The target is an mRNA interferase from Pseudomonadota: MLRGEVWWVEFEPAVGSEIRKTRPAVIVSNDAANRNLSRVVVVPVTSSAGRQYPGEAVVTVGGQSSKAMADQIMAADKSRLKTRMGALSKAQMLAVEDAIRVHLALAR

The starting binder is a 126-residue nanobody: QVQLVESGGGLVQAGDSLRLSCAASGRTSSTTIMGWFRQALGKEREFVAVIIVSAGITYYTDSVKGRFTISRDNAKNTVYLQMNSLKPEDTAVYYCARIDRWRDNYGAPASEYEYWGQGTQVTVSS

The two are predicted to dock like this:
């Protein structure tokens, strides 16, 4: 499990407006943490073609255009990561990083 | 080209079990989702069960939960529907369906699925 990889991730159980069901998510935690901890940090991906918010990044997953939703960033136990789908390009990871910075109000 | 072939339908009595098979041609990928729909006479096709083929993750409509089990055999490119405790209201043509593009609502309407089998009849008598 490496930074930039996209996996099928199980998000149940969830509460309120939290992301639900199983969907793709990109690993955004650093690889030292990914190697040494029982959990990773992920940004879920949606296939929705709807409005793109500033805290979202366009990515390609399974050959299709998708949106990474930084507002749904969360820690996930590794047992929630079911199967690897691929990895984002460097350019797509930069876009995901920018979306995280916007959503979390982080300095550039 | 993807082709789906269902088998295992038939006439059974209430309380019986049946196992449907869906043999798929072509390669699967990490985005492949396969499922079962059913259509009773005079009704719209409805979702029954779905599996994310690569991950083995399943989802069911409420009316079959606990009675039906979807499973896969990746070596044979085959998906199964084990139907237990069958009821007359389960009588329908059962269709295997596949989509090679992942979706947020993989238990959603039939219109989102790209590939369909010809269907297999299941009739449950009282």
């Amino acid at each position: 499990m490496l930074r930039g990889e996209v996996w099928w991730v199980e998000f149940e159980p969830a509460v309120g407006s939290e992301i639900r069901k199983t969907r793709p998510a990109v690993i955004v935690s650093n690889d030292a943490a990914n190697r040494n901890l029982s959990r990773v940090v992920v940004v879920p991906v949606t296939s929705s073609a709807g409005r793109q918010y500033p805290g979202e990044a366009v990515v390609t997953v399974g050959g299709q255009s998708s949106k990474a939703m930084a507002d749904q960033i969360m820690a996930a136990d590794k047992s929630r990561l079911k199967t690897r789908m691929g990895a984002l390009s460097k350019a797509q990871m930069l876009a995901v990083e920018d979306a995280i910075r916007v959503h979390l109000a982080l300095a550039r | 080209q993807v082709q789906l072939v269902e088998s295992g339908g038939g006439l059974v009595q209430a309380g019986d079990s049946l196992r449907l098979s869906c043999a798929a041609s072509g390669r699967t990928s990490s985005t492949t989702i396969m499922g079962w729909f059913r259509q009773a006479l005079g009704k719209e096709r409805e979702f029954v069960a779905v599996i994310i083929v690569s991950a083995g993750i399943t989802y069911y409509t409420d009316s079959v939960k606990g009675r039906f089990t979807i499973s896969r055999d990746n070596a044979k490119n085959t998906v199964y529907l084990q139907m237990n405790s069958l009821k007359p209201e389960d009588t329908a043509v059962y269709y295997c369906a596949r989509i090679d593009r992942w979706r947020d609502n993989y238990g959603a309407p039939a219109s989102e699925y790209e590939y369909w089998g010809q269907g297999t009849q299941v009739t449950v008598s009282s």

Residues are numbered sequentially along each chain, not by an antibody scheme. All structures and binding outcomes here are computed, and none has been measured.

The site lies mostly on target strands, including Trp8, Thr22 to Pro24, Val45, Thr46, Val61, Gln64, Ser66 and Lys82 to Met85, with Lys21 and Ser47 in loops. The nanobody reaches it with all three binding loops, CDR1, CDR2 and CDR3. Each mutant is made from and compared with the best design so far, called the parent sequence.

The first mutant pairs I52H and I57E in CDR2. Both isoleucines rest against target Thr22, with Ile52 also meeting target Trp8 and Ile57 meeting target Lys82. With these replacements, the binder is expected to bind far less tightly. No reliable complex emerges, so contacts cannot explain the loss or assign it to either change.

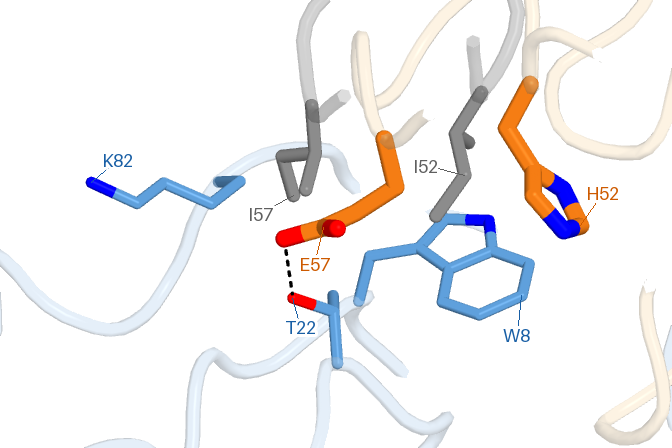
I52H and I57E near Trp8, Thr22 and Lys82, with old side chains in gray, new ones in orange and target residues in blue. These views use one predicted model apiece and draw its polar contacts as dashes; only those that persist from model to model count as bonds in the text.

W102F alters CDR3. Binder Trp102 nestles among target Trp8, Pro24, Val45, Thr46, Ser47, Val61, Gln64 and Ser66. Its ring NH hydrogen-bonds to the Val61 backbone, and its own backbone bonds to Gln64. In the model, this mutant behaves as a severely compromised binder. Its placement is uncertain, but phenylalanine is smaller and lacks the NH, so both fit and hydrogen bonding may suffer.

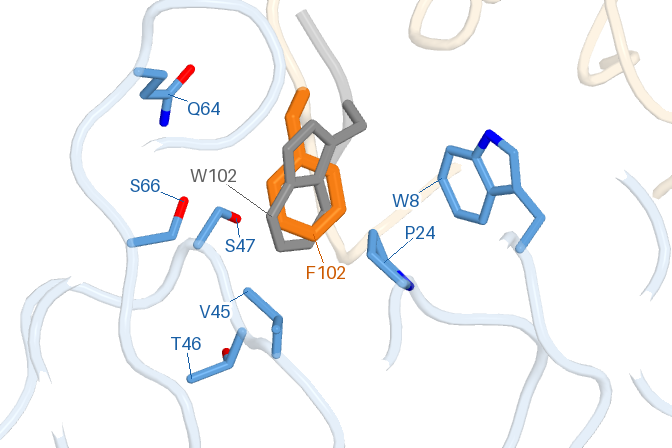
W102F among target Trp8, Pro24, Val45, Thr46, Ser47, Gln64 and Ser66.

A55F enlarges a CDR2 alanine that only grazes target Trp8, Lys82 and Thr83. According to the prediction, the mutant binds worse than the parent sequence. The new ring lies against target Trp8, Thr83 and Met85, while binder Ile57 gains contact with Trp8 and binder Trp102 with Met85. However, Ile57 leaves target Lys82, and Ser30 in CDR1 loses its backbone hydrogen bond to Trp8 and its packing against Met85. The bulky ring seems to make its contacts at its neighbors' expense.

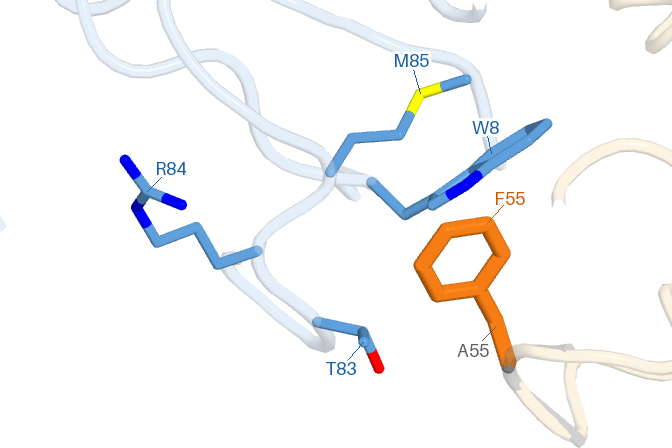
A55F near target Trp8, Thr83, Arg84 and Met85, with the old binder laid onto the new pose.

W102T puts a short, polar side chain where tryptophan spans the target pocket from Trp8 and Pro24 to Val61 and Gln64. The predicted interface is far worse than that of the parent sequence. No dependable arrangement is found, and threonine is presumably too small to fill the space.

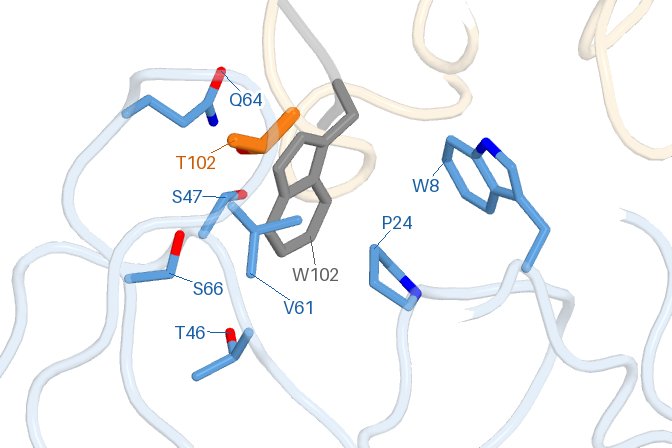
W102T laid onto the earlier pose, near target Trp8, Pro24, Val61 and Gln64.

W102L and D104G change that tryptophan and a nearby aspartate together. Binder Asp104 forms a salt bridge with target Arg23 and hydrogen bonds with target Thr46 and Ser47. The computed result is a probable large impairment. The model cannot settle on a complex. Leucine gives up the broad ring and glycine the charged side chain, but their costs cannot be separated.

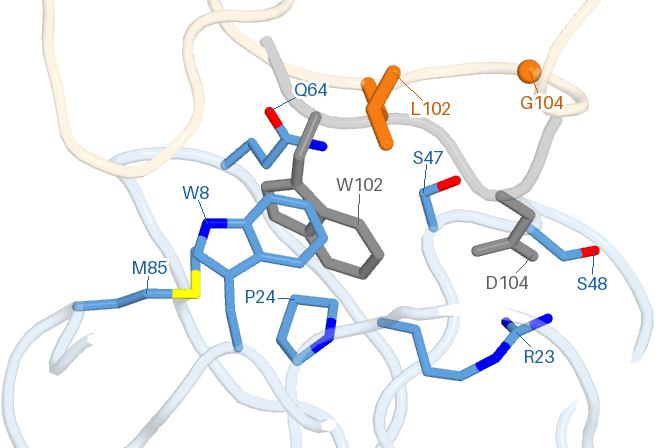
W102L and D104G laid onto the earlier pose, near target Trp8, Arg23, Pro24, Ser47 and Gln64.

W102Y places a different polar aromatic where tryptophan bonds to the backbone of target Val61. With W102Y, the binder is expected to bind much less tightly. There is no trustworthy structure to inspect. Tyrosine can donate a hydrogen bond, but its hydroxyl and single ring probably cannot reproduce tryptophan's geometry.

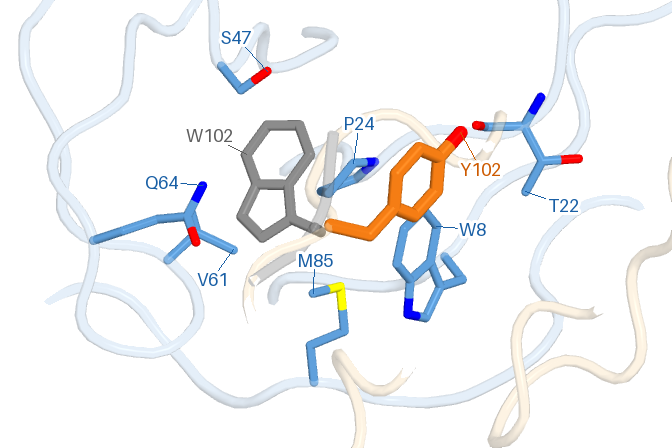
W102Y laid onto the earlier pose, near target Trp8, Pro24, Val61 and Gln64.

I52A trims the CDR2 isoleucine that lies against target Trp8 and Thr22. The mutant is modelled as a weaker binder. Alanine makes no lasting contact with the target, and binder Ile57 loses touch with target Lys82. This suggests that position 52 needs enough nonpolar bulk to reach the surface.

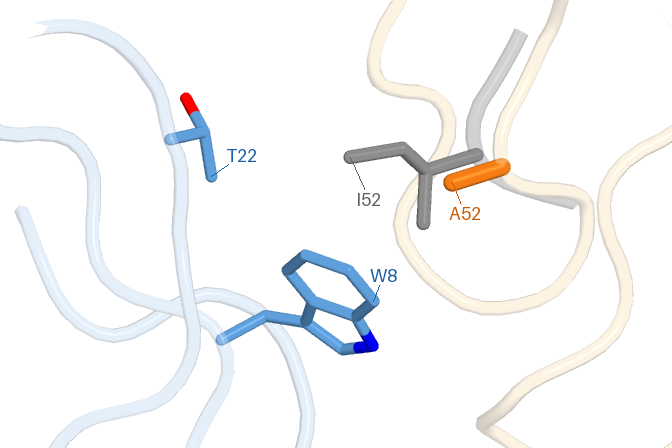
I52A beside target Trp8 and Thr22.

R103I replaces a CDR3 arginine that only brushes target Ser47 and Gln64. According to the prediction, it binds about as well as the parent sequence, which remains the starting design. Isoleucine still brushes Ser47, and binder Asn105 gains a hydrogen bond to target Lys21 without evident benefit. The arginine's charge appears to matter little.

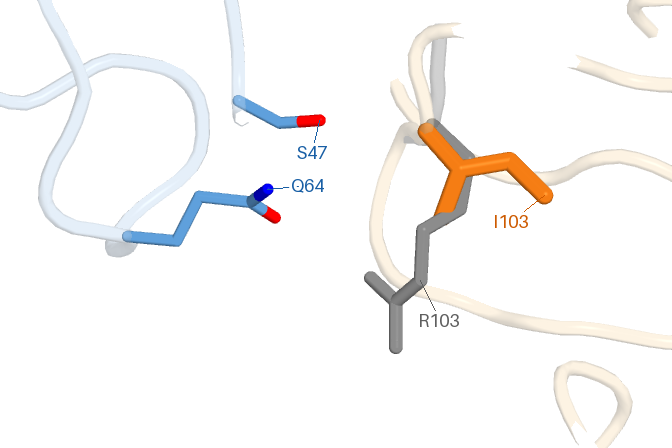
R103I beside target Ser47 and Gln64.

I57T and N105D come together. Binder Ile57 leans on target Thr22 and Lys82, while binder Asn105 lightly touches target Lys21. The predicted interface is better, and this mutant becomes the parent sequence. Thr57 keeps the packing against Thr22 and adds a hydrogen bond to it. Asp105 makes only slight contact with Lys21, though its negative charge complements the lysine. Either replacement, or both, could account for the gain.

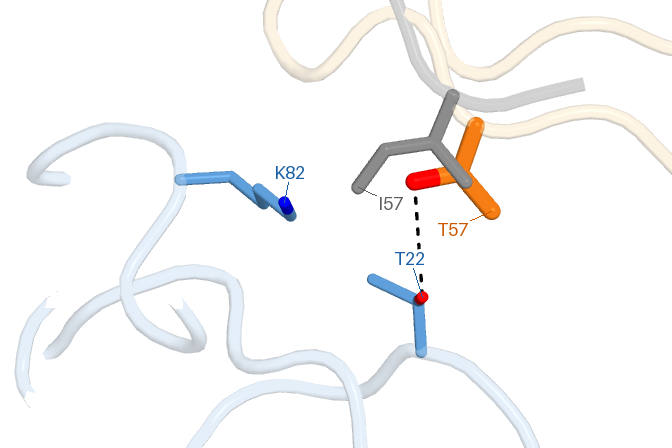
I57T beside target Thr22 and Lys82.

T31S with W102F changes a CDR1 threonine that skims target Gly62 and Met85, along with the tryptophan in the pocket. The prediction is a probable large impairment. No reliable complex is available to explain it, although W102F alone produces a similar loss in the starting design.

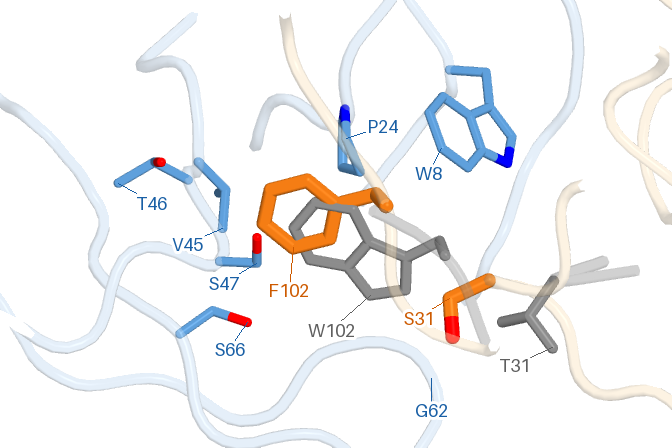
T31S and W102F near target Trp8, Pro24, Ser47, Gly62 and Ser66.

W102F with E114Q combines the same pocket replacement with neutralizing a CDR3 glutamate that has no stable target contact. With this pair, the binder is expected to bind far less tightly. Its position on the target is unresolved, and the missing tryptophan is the likelier cause.

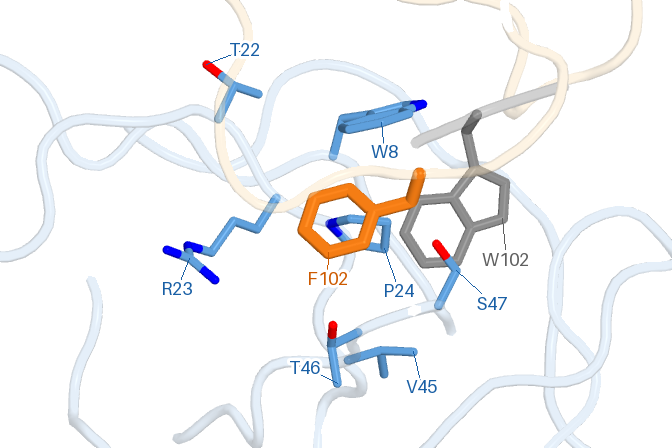
W102F near target Trp8, Thr22, Arg23, Pro24, Val45, Thr46 and Ser47.

R103M puts methionine in place of the arginine, which now grazes only target Ser47. The mutant is modelled as roughly equivalent to the parent sequence and is not kept. Methionine makes the same glancing contact. Together with R103I, this suggests that the side chain at 103 contributes little.

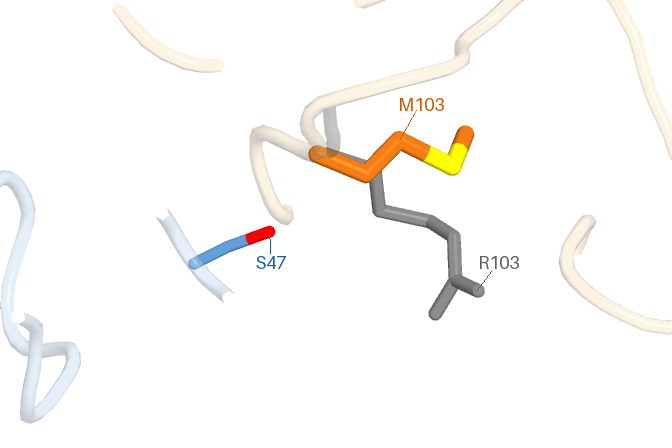
R103M beside target Ser47.

S30P with W102F alters both the pocket tryptophan and the serine that contacts target Met85 and bonds through its backbone to target Trp8. According to the prediction, the mutant binds far worse than the parent sequence. Proline preserves the serine's contacts. Phenylalanine stays in the pocket but loses the hydrogen bond to target Val61 and the packing against Val61, Gln64 and Ser66, while binder Asp104 stops packing against target Ser47. An incompletely filled pocket is a plausible explanation.

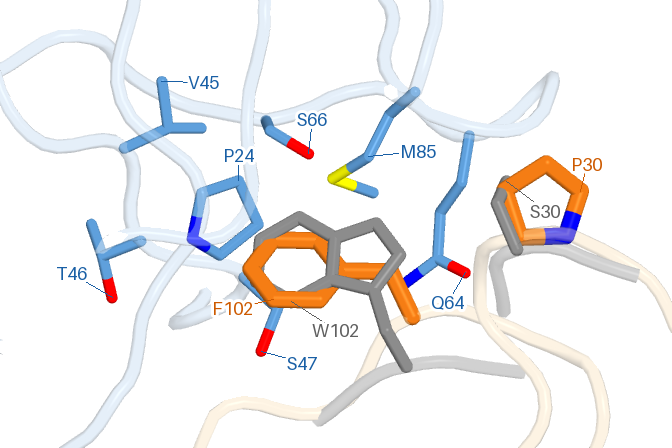
S30P and W102F near target Pro24, Ser47, Gln64, Ser66 and Met85.

I99T with W102F pairs the pocket replacement with a change to a CDR3 isoleucine that makes no consistent target contact. The predicted interface is worse than that of the parent sequence, though the drop is smaller than in the other W102F mutants. Thr99 stays clear of the target, Phe102 retains most of the pocket contacts, and binder Tyr59 gains a hydrogen bond to target Thr22. Thr99 may help the loop seat the smaller ring, but the bond to target Val61 is still missing.

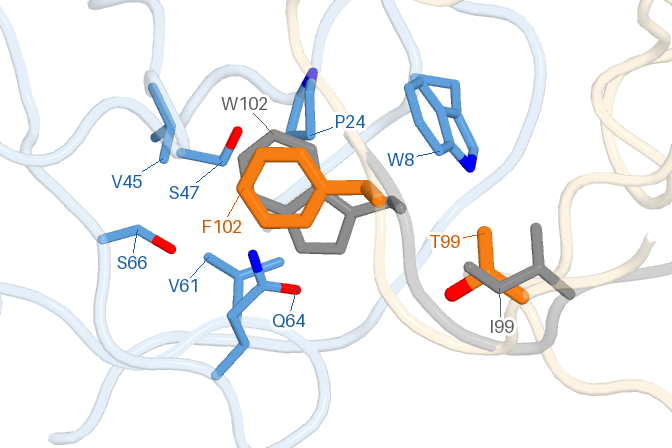
I99T and W102F with target Trp8, Pro24, Val61, Gln64 and Ser66.

Y59D replaces a CDR2 tyrosine that rests on target Lys21 and, in this parent sequence, hydrogen-bonds to the backbone of target Thr22. The computed result is a probable improvement, and the replacement is carried forward. Aspartate only grazes Lys21, while binder Trp102 gains contact with target Met85. The local contacts do not readily explain the gain, though a negative charge near the lysine or a small shift in seating may help.

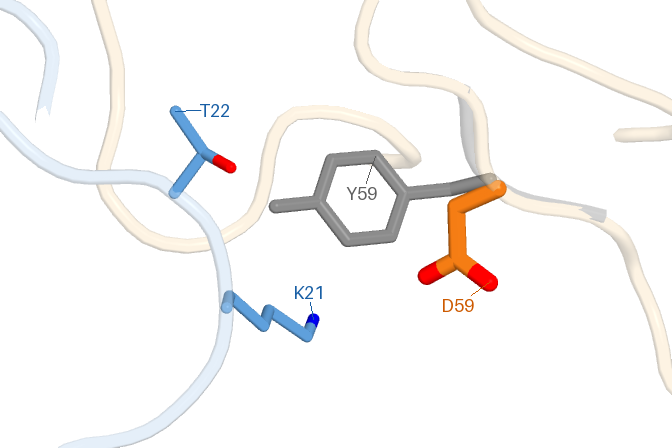
Y59D beside target Lys21 and Thr22.

R101T and W102L change an arginine that brushes target Gln64 and the tryptophan whose contacts now extend to target Met85. With both, the binder is expected to bind much less tightly. Thr101 still brushes Gln64, but Leu102 packs only against target Val61 and Gln64 and makes none of the tryptophan's hydrogen bonds. CDR2 loosens too: Ser54 and Ala55 lose their packing against target Thr83 and Lys82, and Thr57 loses its bond to target Thr22. Poor filling of the pocket may disturb the neighboring loop.

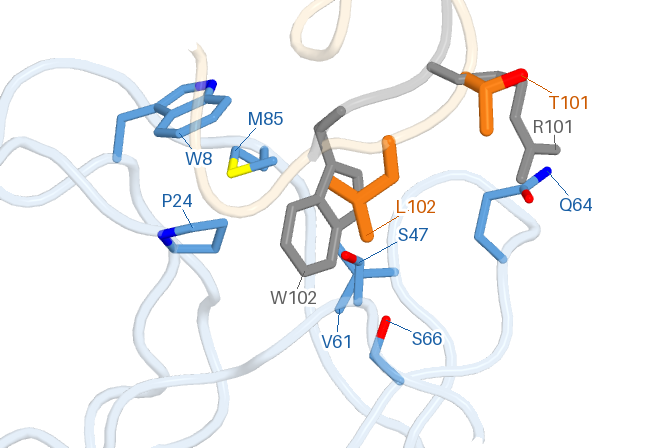
R101T and W102L near target Trp8, Pro24, Val61, Gln64 and Met85.

The best design carries I57T, Y59D and N105D, and is predicted to bind far better than the start: QVQLVESGGGLVQAGDSLRLSCAASGRTSSTTIMGWFRQALGKEREFVAVIIVSAGTTDYTDSVKGRFTISRDNAKNTVYLQMNSLKPEDTAVYYCARIDRWRDDYGAPASEYEYWGQGTQVTVSS

Its interface is modelled with confidence, and binder Asp105 now forms a salt bridge with target Lys21.

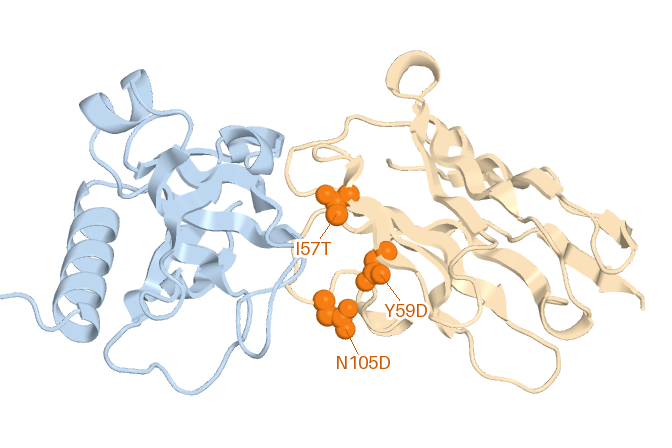
The whole final complex, with the target in pale blue, the binder in pale orange and the side chains changed by I57T, Y59D and N105D as orange spheres.

For this target, the predictions favor tryptophan at binder position 102 above all, filling the pocket and bonding to the backbone of target Val61. Every mutant with phenylalanine, tyrosine, leucine or threonine there fares worse. They also favor a substantial nonpolar side chain such as isoleucine at 52, against target Trp8 and Thr22, and a small one at 55, where added bulk appears to displace binder Ser30. Binder Asp104 is worth keeping for its bonds to target Arg23, Thr46 and Ser47, although it is never changed alone.

The predicted gains lie around target Lys21 and Thr22: aspartate at 59, and a small hydrogen-bonding threonine at 57 together with aspartate at 105. Position 103 tolerates isoleucine or methionine without benefit. The changes to avoid are replacing Trp102, trimming Ile52 and crowding position 55.